# Editing an antibody Fv against a Dietzia STAS domain-containing protein

Target sequence: MKHSLHVLIRVGSHPGPVRVEAEGCLTAASATDLIRIIDHGARLDGCSRVWVDLFSLDHMDLSGVAALKDHARRHQAVAPHLPRLEIFAPTMPRPCDAAVCVHPFAGTDFSVAAVTR

Starting Fv, with each chain numbered sequentially: VH: DVQLQESGPSLVKPSQTLSLTCSVTGDSVSRGYRSWIRKFPGNRLEYMGYVDRDGDTYYNPSLKSRISITRDTSKNQYYLDLNSVTTEDTATYYCANGWGSYWGQGTLVTVSA VL: DIVLTQSPATLSVTPGNSVSLSCRASQSVDKLLHWYQQKSHESPRLLIKFVDLLMSGIPSRFSGSGSGTDFTLSINSVETEDFGMYFCQQLENNPLTFGGGTKLEIK

Co-folded model of the target and the binder:
Amino acid sequence: MKHSLHVLIRVGSHPGPVRVEAEGCLTAASATDLIRIIDHGARLDGCSRVWVDLFSLDHMDLSGVAALKDHARRHQAVAPHLPRLEIFAPTMPRPCDAAVCVHPFAGTDFSVAAVTR
Amino acid sequence: DVQLQESGPSLVKPSQTLSLTCSVTGDSVSRGYRSWIRKFPGNRLEYMGYVDRDGDTYYNPSLKSRISITRDTSKNQYYLDLNSVTTEDTATYYCANGWGSYWGQGTLVTVSA
Amino acid sequence: DIVLTQSPATLSVTPGNSVSLSCRASQSVDKLLHWYQQKSHESPRLLIKFVDLLMSGIPSRFSGSGSGTDFTLSINSVETEDFGMYFCQQLENNPLTFGGGTKLEIK
């Protein structure tokens, strides 16, 4: 079973929140890529908040979730003038069935799409 | 656009198995979490369970010994089986995306002798 | 299971007036709370994610607030199409649970 991270960015009315929705697998490595997307989202003109919805992920490594939450805390502390970053992760146990979460991340590391609705 | 449509019997006898189908159009059934939610008379909603992208399931503990959620990717459908029904299983049954972000139209199932 | 208690059970309002609907959780759900609307003979419709994220296509007269255990859905200047049932849902722990609903009806 191959796992990848797919990211959908929803940009609504300007000014307004940027919604980042992720599906697939979140690892420590793909969390680094997701952080770059989140940071770019926070700098979009008119962005009031960045909302990261992780409830469509199949698998989450604890290290990946921790990295996202640590980043949001540091962002708030270091750059309070930028939009707030909020990470919404499920608290329920998630089996990492494969013990091997093999991402062809270099090929489809993550895909990013923007939706205006 | 994604559409969800429930189908199955509207009347089931006590002690039998309630079986429902959700037909998915506009998206692959395996592309996300697919769930079943029911609404009892009196407007109480119950989240029954889901099947995830890998085919793994979660079931509400109140139903765990009686419920099965499966899917067929070739037909783009997923299914609810609820065993050993009683009149207290009379409800409107909905299929839904994810955690309830998008719902089918619902189908009323009556359990009656 | 996390119990969500919605109050009032029924709320009668004259169109044009504003209302607030309450949802209280038996333990903290942080901001993992959604709001749904269900009109007669329709399926539930997701209004608000995560307390205060208004879904695309939902009128701006709807808003949400709260965190932890106390949450409010507000409708500013109720319109006739707003009458129906309103449910909250928590996403903090399985099993996911819904509130008992508030019926919004014409006064």

All structures and effects on binding described here are computational predictions, not measurements.

## Variant 1

Changing heavy arginine 53 to lysine and light leucine 53 to isoleucine is predicted to hurt binding severely. In the parent sequence, heavy Arg53 (CDR-H2) forms a salt bridge with target Asp58, and light Leu53 (CDR-L2) rests against target Pro17, Arg19 and Trp51. Both edits preserve chemical character while altering shape, but the variant has no reliable placement to show which matters.

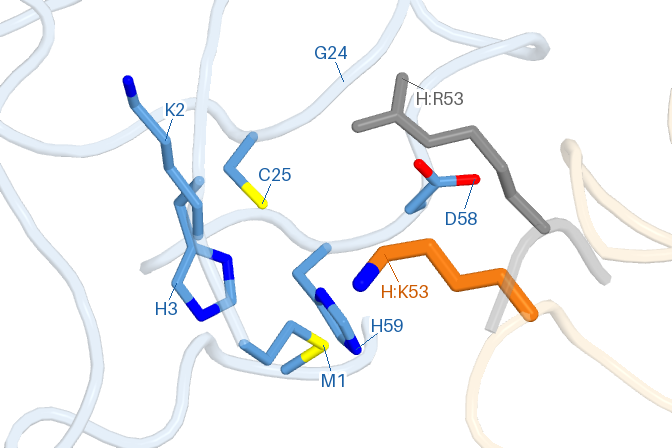
Heavy arginine 53 to lysine near target Asp58 and His59, with the old side chain gray, the new one orange and target residues blue. Dashes in these pictures mark polar contacts in a single prediction; a bond that most other predictions lack is treated as absent in the text.

## Variant 2

With heavy aspartate 52 to proline, heavy arginine 53 to asparagine, light phenylalanine 50 to tyrosine and light aspartate 52 to glutamine, the binder is expected to bind far less avidly than the parent sequence. Light Phe50 (CDR-L2) lies against target Asp53, Phe55 and Phe88, where an added hydroxyl may fit poorly. The edits also remove the charges that pair with target Asp58 and Arg49, and proline constrains CDR-H2. No dependable complex emerges.

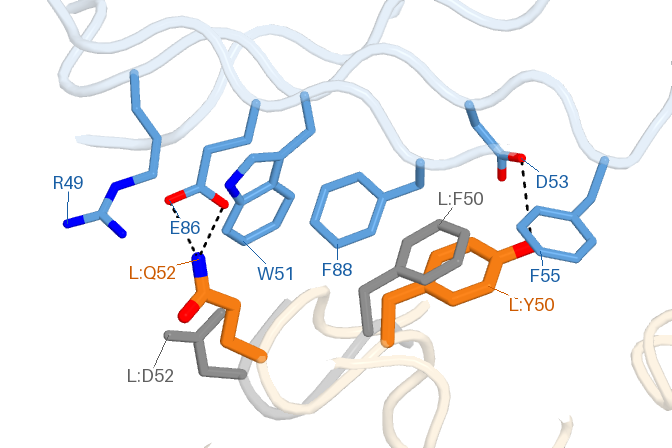
Light phenylalanine 50 to tyrosine and aspartate 52 to glutamine, near target Arg49, Trp51, Phe55 and Phe88.

## Variant 3

Four light-chain edits, phenylalanine 50 to serine, aspartate 52 to phenylalanine, glutamate 92 to asparagine and asparagine 94 to tryptophan, make for a much worse predicted binder. Serine cannot cover the target's aromatic surface as Phe50 does. In CDR-L3, light Glu92 and Asn94 originally meet target Thr91 and Met92; the new contacts are unresolved.

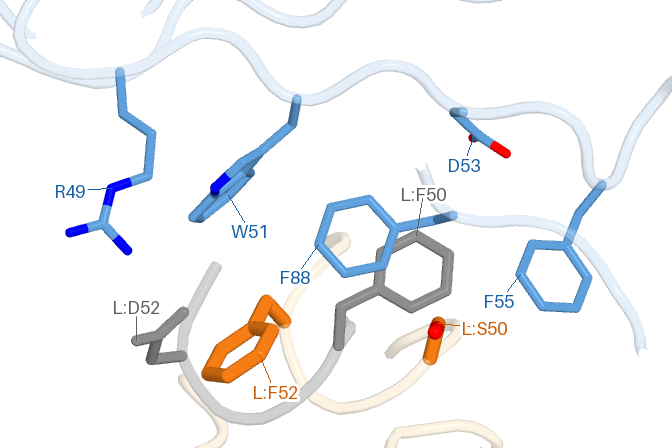
Light phenylalanine 50 to serine and aspartate 52 to phenylalanine, near target Arg49, Trp51 and Phe55.

## Variant 4

The binder bearing light leucine 53 to isoleucine and light glutamate 92 to proline is modelled to engage the target far less tightly than the parent sequence does. The backbone of light Glu92 hydrogen-bonds to target Thr91. Proline restricts the backbone and lacks an amide hydrogen, so it may disturb this arrangement, although the uncertain structure leaves isoleucine equally suspect.

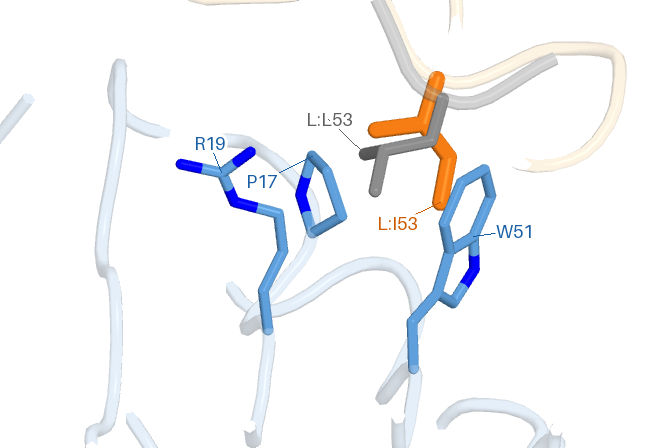
Light leucine 53 to isoleucine, laid onto the parent's pose beside target Pro17, Arg19 and Trp51.

## Variant 5

Changing light aspartate 52 to valine and light asparagine 94 to tryptophan appears, by prediction, to harm binding greatly. Valine cannot keep the salt bridge to target Arg49, and tryptophan may crowd target Met92. No convincing binding mode is available to separate these possibilities.

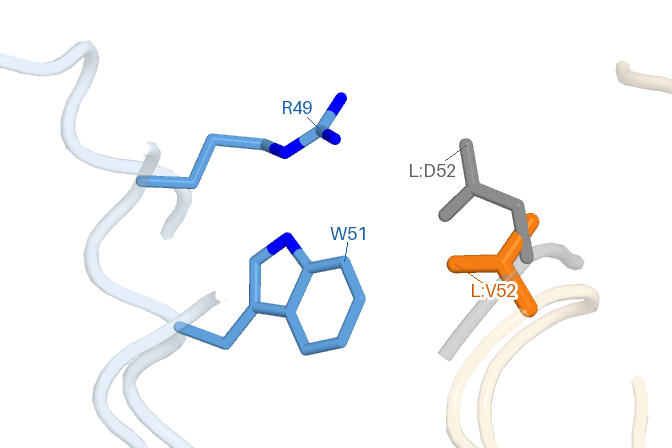
Light aspartate 52 to valine, near target Arg49 and Trp51.

## Variant 6

With heavy aspartate 56 to serine and light lysine 31 to arginine, predicted binding is much weaker than for the parent sequence. Heavy Asp56 (CDR-H2) has no steady partner, while light Lys31 (CDR-L1) pairs with target Glu86 close to the positive target Arg49. Arginine keeps that charge, so the old contacts do not readily explain why the variant finds no settled position.

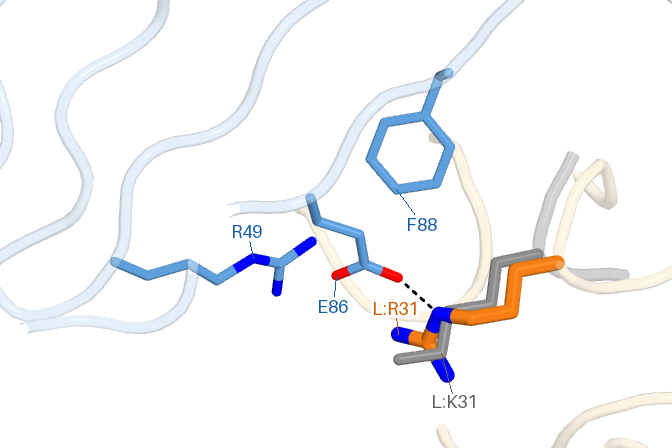
Light lysine 31 to arginine, near target Arg49, Glu86 and Phe88.

## Variant 7

Heavy aspartate 52 to tyrosine, together with light phenylalanine 50 to isoleucine, makes for a far poorer binder in the model. Tyrosine removes a negative charge near target Asp58 but adds bulk, and isoleucine lacks the flat ring that meets target Phe55 and Phe88. Either could cost the fit, which is no longer well defined.

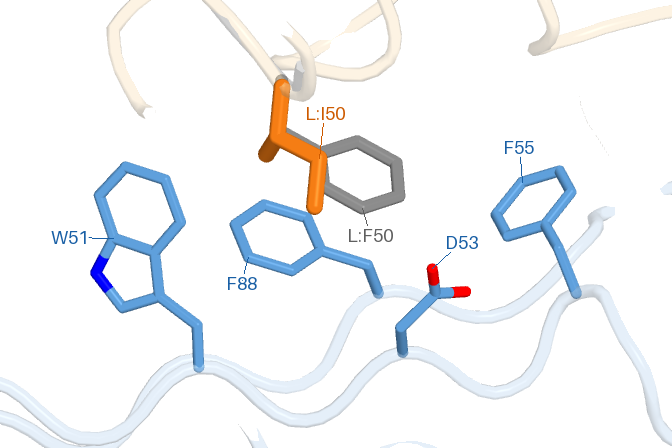
Light phenylalanine 50 to isoleucine, laid onto the parent's pose beside target Trp51, Phe55 and Phe88.

## Variant 8

The binder bearing heavy aspartate 52 to asparagine and heavy aspartate 56 to glutamate is predicted to engage the target more tightly than the parent sequence does. Heavy Asn52 only grazes target Asp58, and probably relieves repulsion with little change in size. The longer heavy Glu56 reaches target Arg94 and forms a salt bridge. Either edit may contribute, and both enter the parent sequence.

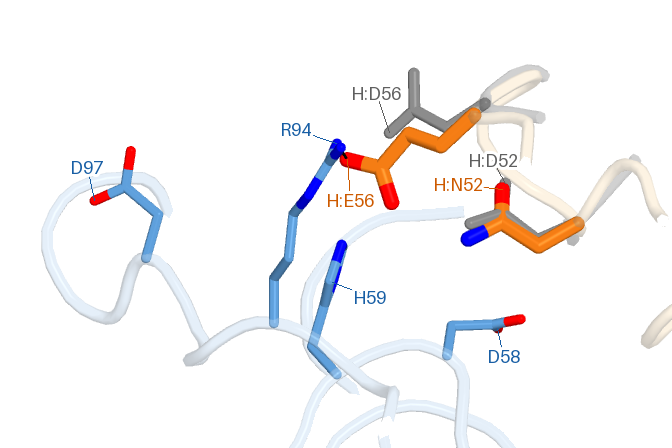
Heavy aspartate 52 to asparagine and aspartate 56 to glutamate, near target Asp58, His59 and Arg94.

## Variant 9

Changing heavy tyrosine 33 to leucine, light phenylalanine 50 to leucine, light leucine 91 to proline and light asparagine 93 to tyrosine is computed to damage binding badly. Leucine cannot reproduce the hydrogen bond from heavy Tyr33 (CDR-H1) to the target Leu57 backbone. Light Phe50 and Leu91 both cover target Phe55, whereas light Asn93 only brushes target Thr91. Lost packing is plausible, but the new complex is too uncertain to tell.

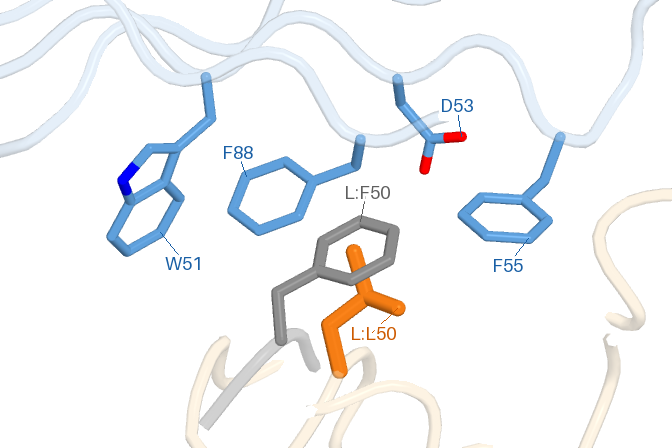
Light phenylalanine 50 to leucine, near target Trp51, Asp53, Phe55 and Phe88.

## Variant 10

With heavy tyrosine 33 to histidine and light leucine 53 to isoleucine, the binder is expected to bind less avidly than the parent sequence. Heavy His33 touches target Ser56 without the hydrogen bond to Leu57. Light Ile53 keeps target Trp51 and gains Phe88 but leaves Pro17 and Arg19, while light Phe50 loses target Trp51. Isoleucine's branching near the backbone may suit this surface poorly.

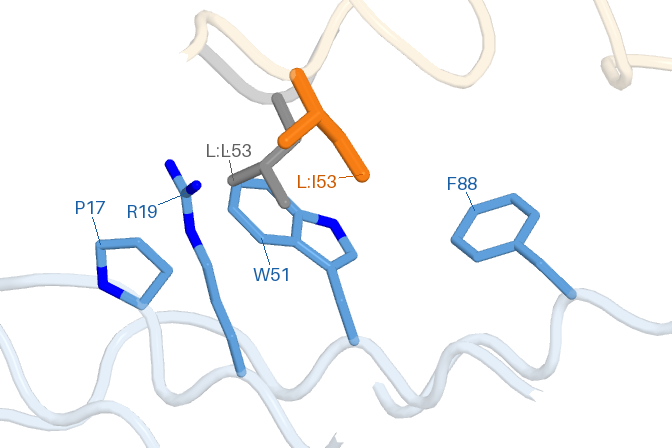
Light leucine 53 to isoleucine, near target Pro17, Arg19, Trp51 and Phe88.

## Variant 11

Four heavy-chain edits, valine 29 to isoleucine, tyrosine 33 to histidine, arginine 53 to glycine and aspartate 54 to serine, make for a better predicted binder. Heavy Arg53 gives up salt bridges to target Glu23 and Asp58. Instead, the backbones of heavy Gly53 and Ser54 hydrogen-bond to Asp58, as does the serine hydroxyl. Small, neutral residues apparently let CDR-H2 close around this carboxylate. Heavy Glu56 takes over the hydrogen bond that heavy Asp54 made to target His59.

Heavy His33 now bonds to the target Leu57 backbone, suggesting that its fit depends on the accompanying edits. Heavy Ile29 makes no steady contact. All four edits are carried forward, none individually tested.

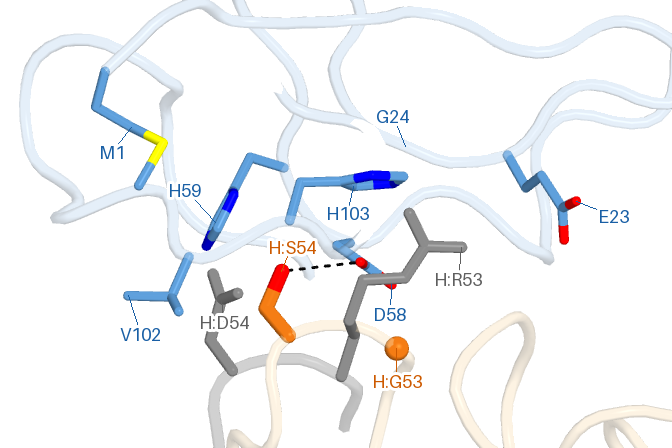
Heavy arginine 53 to glycine and aspartate 54 to serine, near target Glu23, Asp58 and His59.

## Variant 12

The binder bearing heavy arginine 31 to asparagine and heavy asparagine 52 to histidine is modelled to engage the target much less tightly than the parent sequence does. Heavy Arg31 (CDR-H1) pairs with target Glu23 and lies against Phe105; Asn31 touches only target Pro104. Heavy His52 hydrogen-bonds to target Asp58 and Arg94, but the binder shifts, and heavy Gly53 and Ser54 lose their backbone bonds to Asp58. The new bonds apparently fail to compensate.

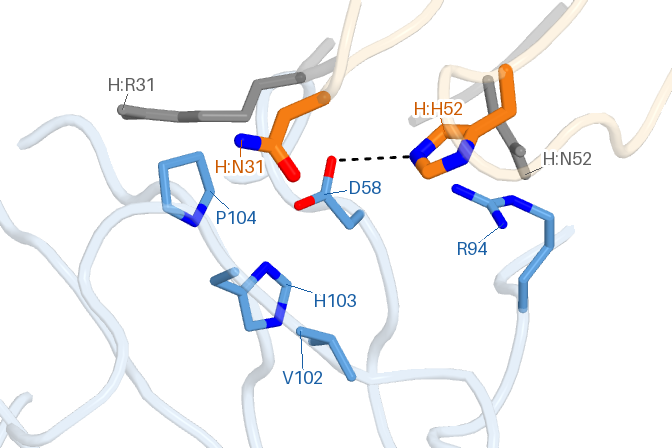
Heavy arginine 31 to asparagine and asparagine 52 to histidine, with the old binder laid onto the new pose near target Asp58, Arg94 and Pro104.

## Variant 13

Changing heavy tyrosine 58 to phenylalanine and light serine 56 to isoleucine seems to matter little for predicted binding. Light Ile56 (CDR-L2) packs against target Arg19 and Arg117, where serine only skims Arg117. However, heavy Phe58 (CDR-H2) and light Asn94 both leave target Met92. Gains and losses may cancel, and the parent sequence stays.

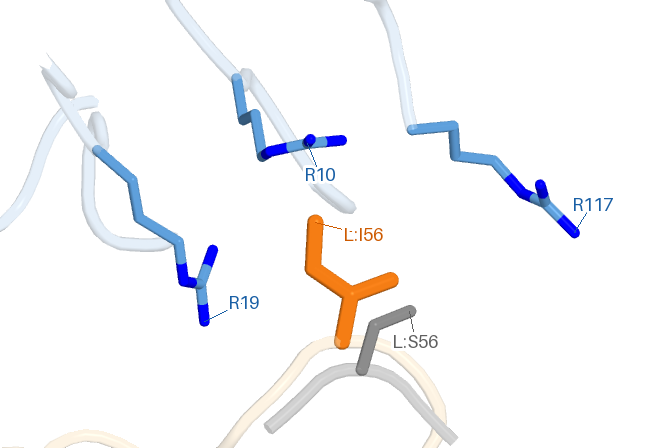
Light serine 56 to isoleucine, near target Arg10, Arg19 and Arg117.

## Variant 14

With heavy glycine 53 to aspartate, heavy serine 54 to threonine, light leucine 32 to valine and light phenylalanine 50 to histidine, the binder is expected to bind far less avidly than the parent sequence. Heavy Asp53 would put a like charge beside target Asp58. The light edits shrink the hydrophobic cover over target Phe55 and Phe88. Lacking a trustworthy structure, both explanations remain tentative.

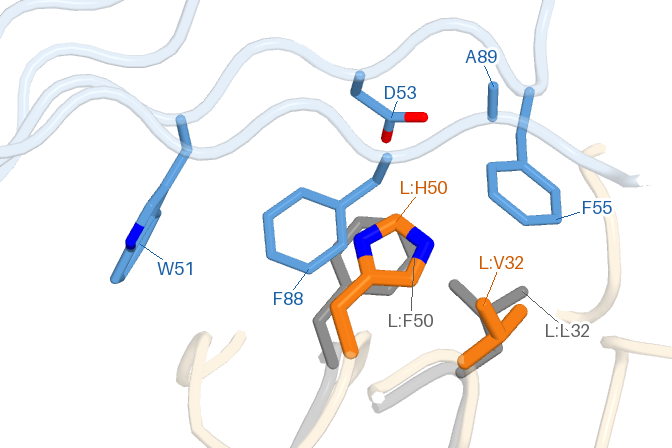
Light leucine 32 to valine and phenylalanine 50 to histidine, near target Trp51, Phe55 and Phe88.

## Variant 15

Heavy serine 30 to asparagine, with light asparagine 94 to serine, makes for an essentially unchanged binder in the prediction. Heavy Asn30 (CDR-H1) retains the contact with target Pro104, while light Ser94 hardly reaches target Met92. Both positions seem tolerant of small polar residues. Neither edit is kept.

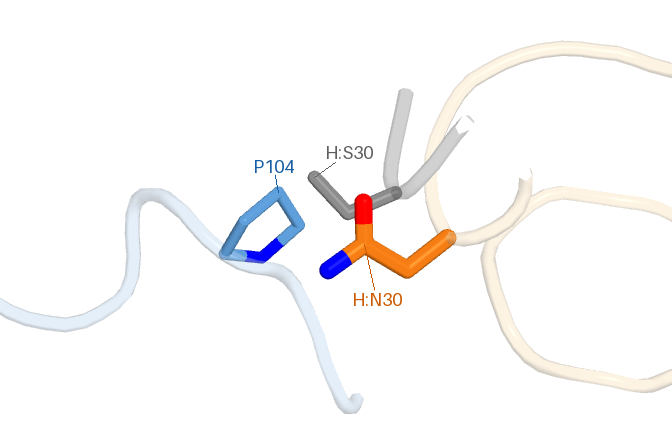
Heavy serine 30 to asparagine, beside target Pro104.

## Variant 16

The binder bearing heavy arginine 31 to leucine, heavy asparagine 52 to serine, heavy glycine 53 to proline and light leucine 91 to arginine is predicted to engage the target far less tightly than the parent sequence does. Leucine cannot pair with target Glu23, proline cannot donate a backbone hydrogen bond to target Asp58, and arginine brings charge against target Phe55. The model cannot place this variant with confidence, so the cause remains open.

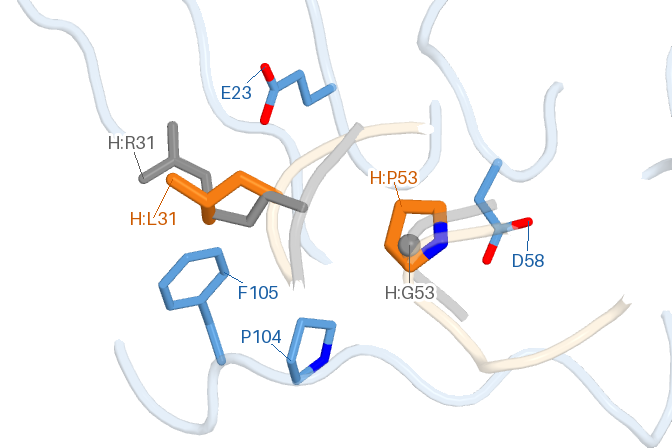
Heavy arginine 31 to leucine and glycine 53 to proline, near target Glu23, Asp58 and Phe105.

## What the target favors

Variant 11 is the best design, with a confidently modelled interface and far better predicted binding than the starting Fv. Its edits leave the light chain untouched and give heavy Ile29, His33, Asn52, Gly53, Ser54 and Glu56.

Final sequence: VH: DVQLQESGPSLVKPSQTLSLTCSVTGDSISRGHRSWIRKFPGNRLEYMGYVNGSGETYYNPSLKSRISITRDTSKNQYYLDLNSVTTEDTATYYCANGWGSYWGQGTLVTVSA VL: DIVLTQSPATLSVTPGNSVSLSCRASQSVDKLLHWYQQKSHESPRLLIKFVDLLMSGIPSRFSGSGSGTDFTLSINSVETEDFGMYFCQQLENNPLTFGGGTKLEIK

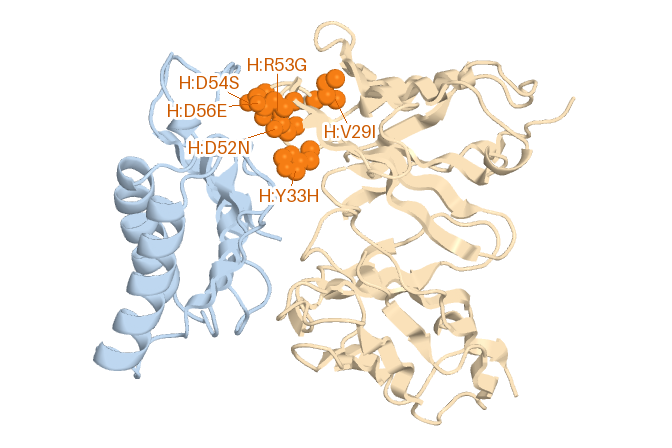
The final complex, with the target pale blue, the binder pale orange and side chains that differ from the start as orange spheres.

Around target Asp58, the predictions favor small, neutral residues at heavy 52 to 54 that offer backbone and hydroxyl hydrogen bonds. They also favor heavy Glu56 within reach of target His59 or Arg94, and a hydrogen-bonding side chain at heavy 33 for the target Leu57 backbone.

The target's aromatic patch of Trp51, Phe55 and Phe88 appears to want hydrophobic cover from light Leu32, Phe50, Leu53 and Leu91 and heavy Trp99. Positive side chains complete the modelled interface: heavy Arg31 for target Glu23, light Lys31 for target Glu86 and light framework Lys49 for target Asp53.

The predictions argue against negative charge or bulky rings beside target Asp58, prolines in the contact loops, and replacing heavy Arg31, light Phe50 or light Leu53, even conservatively. Because every variant combines edits, these cautions rest on recurring patterns and not on isolated effects.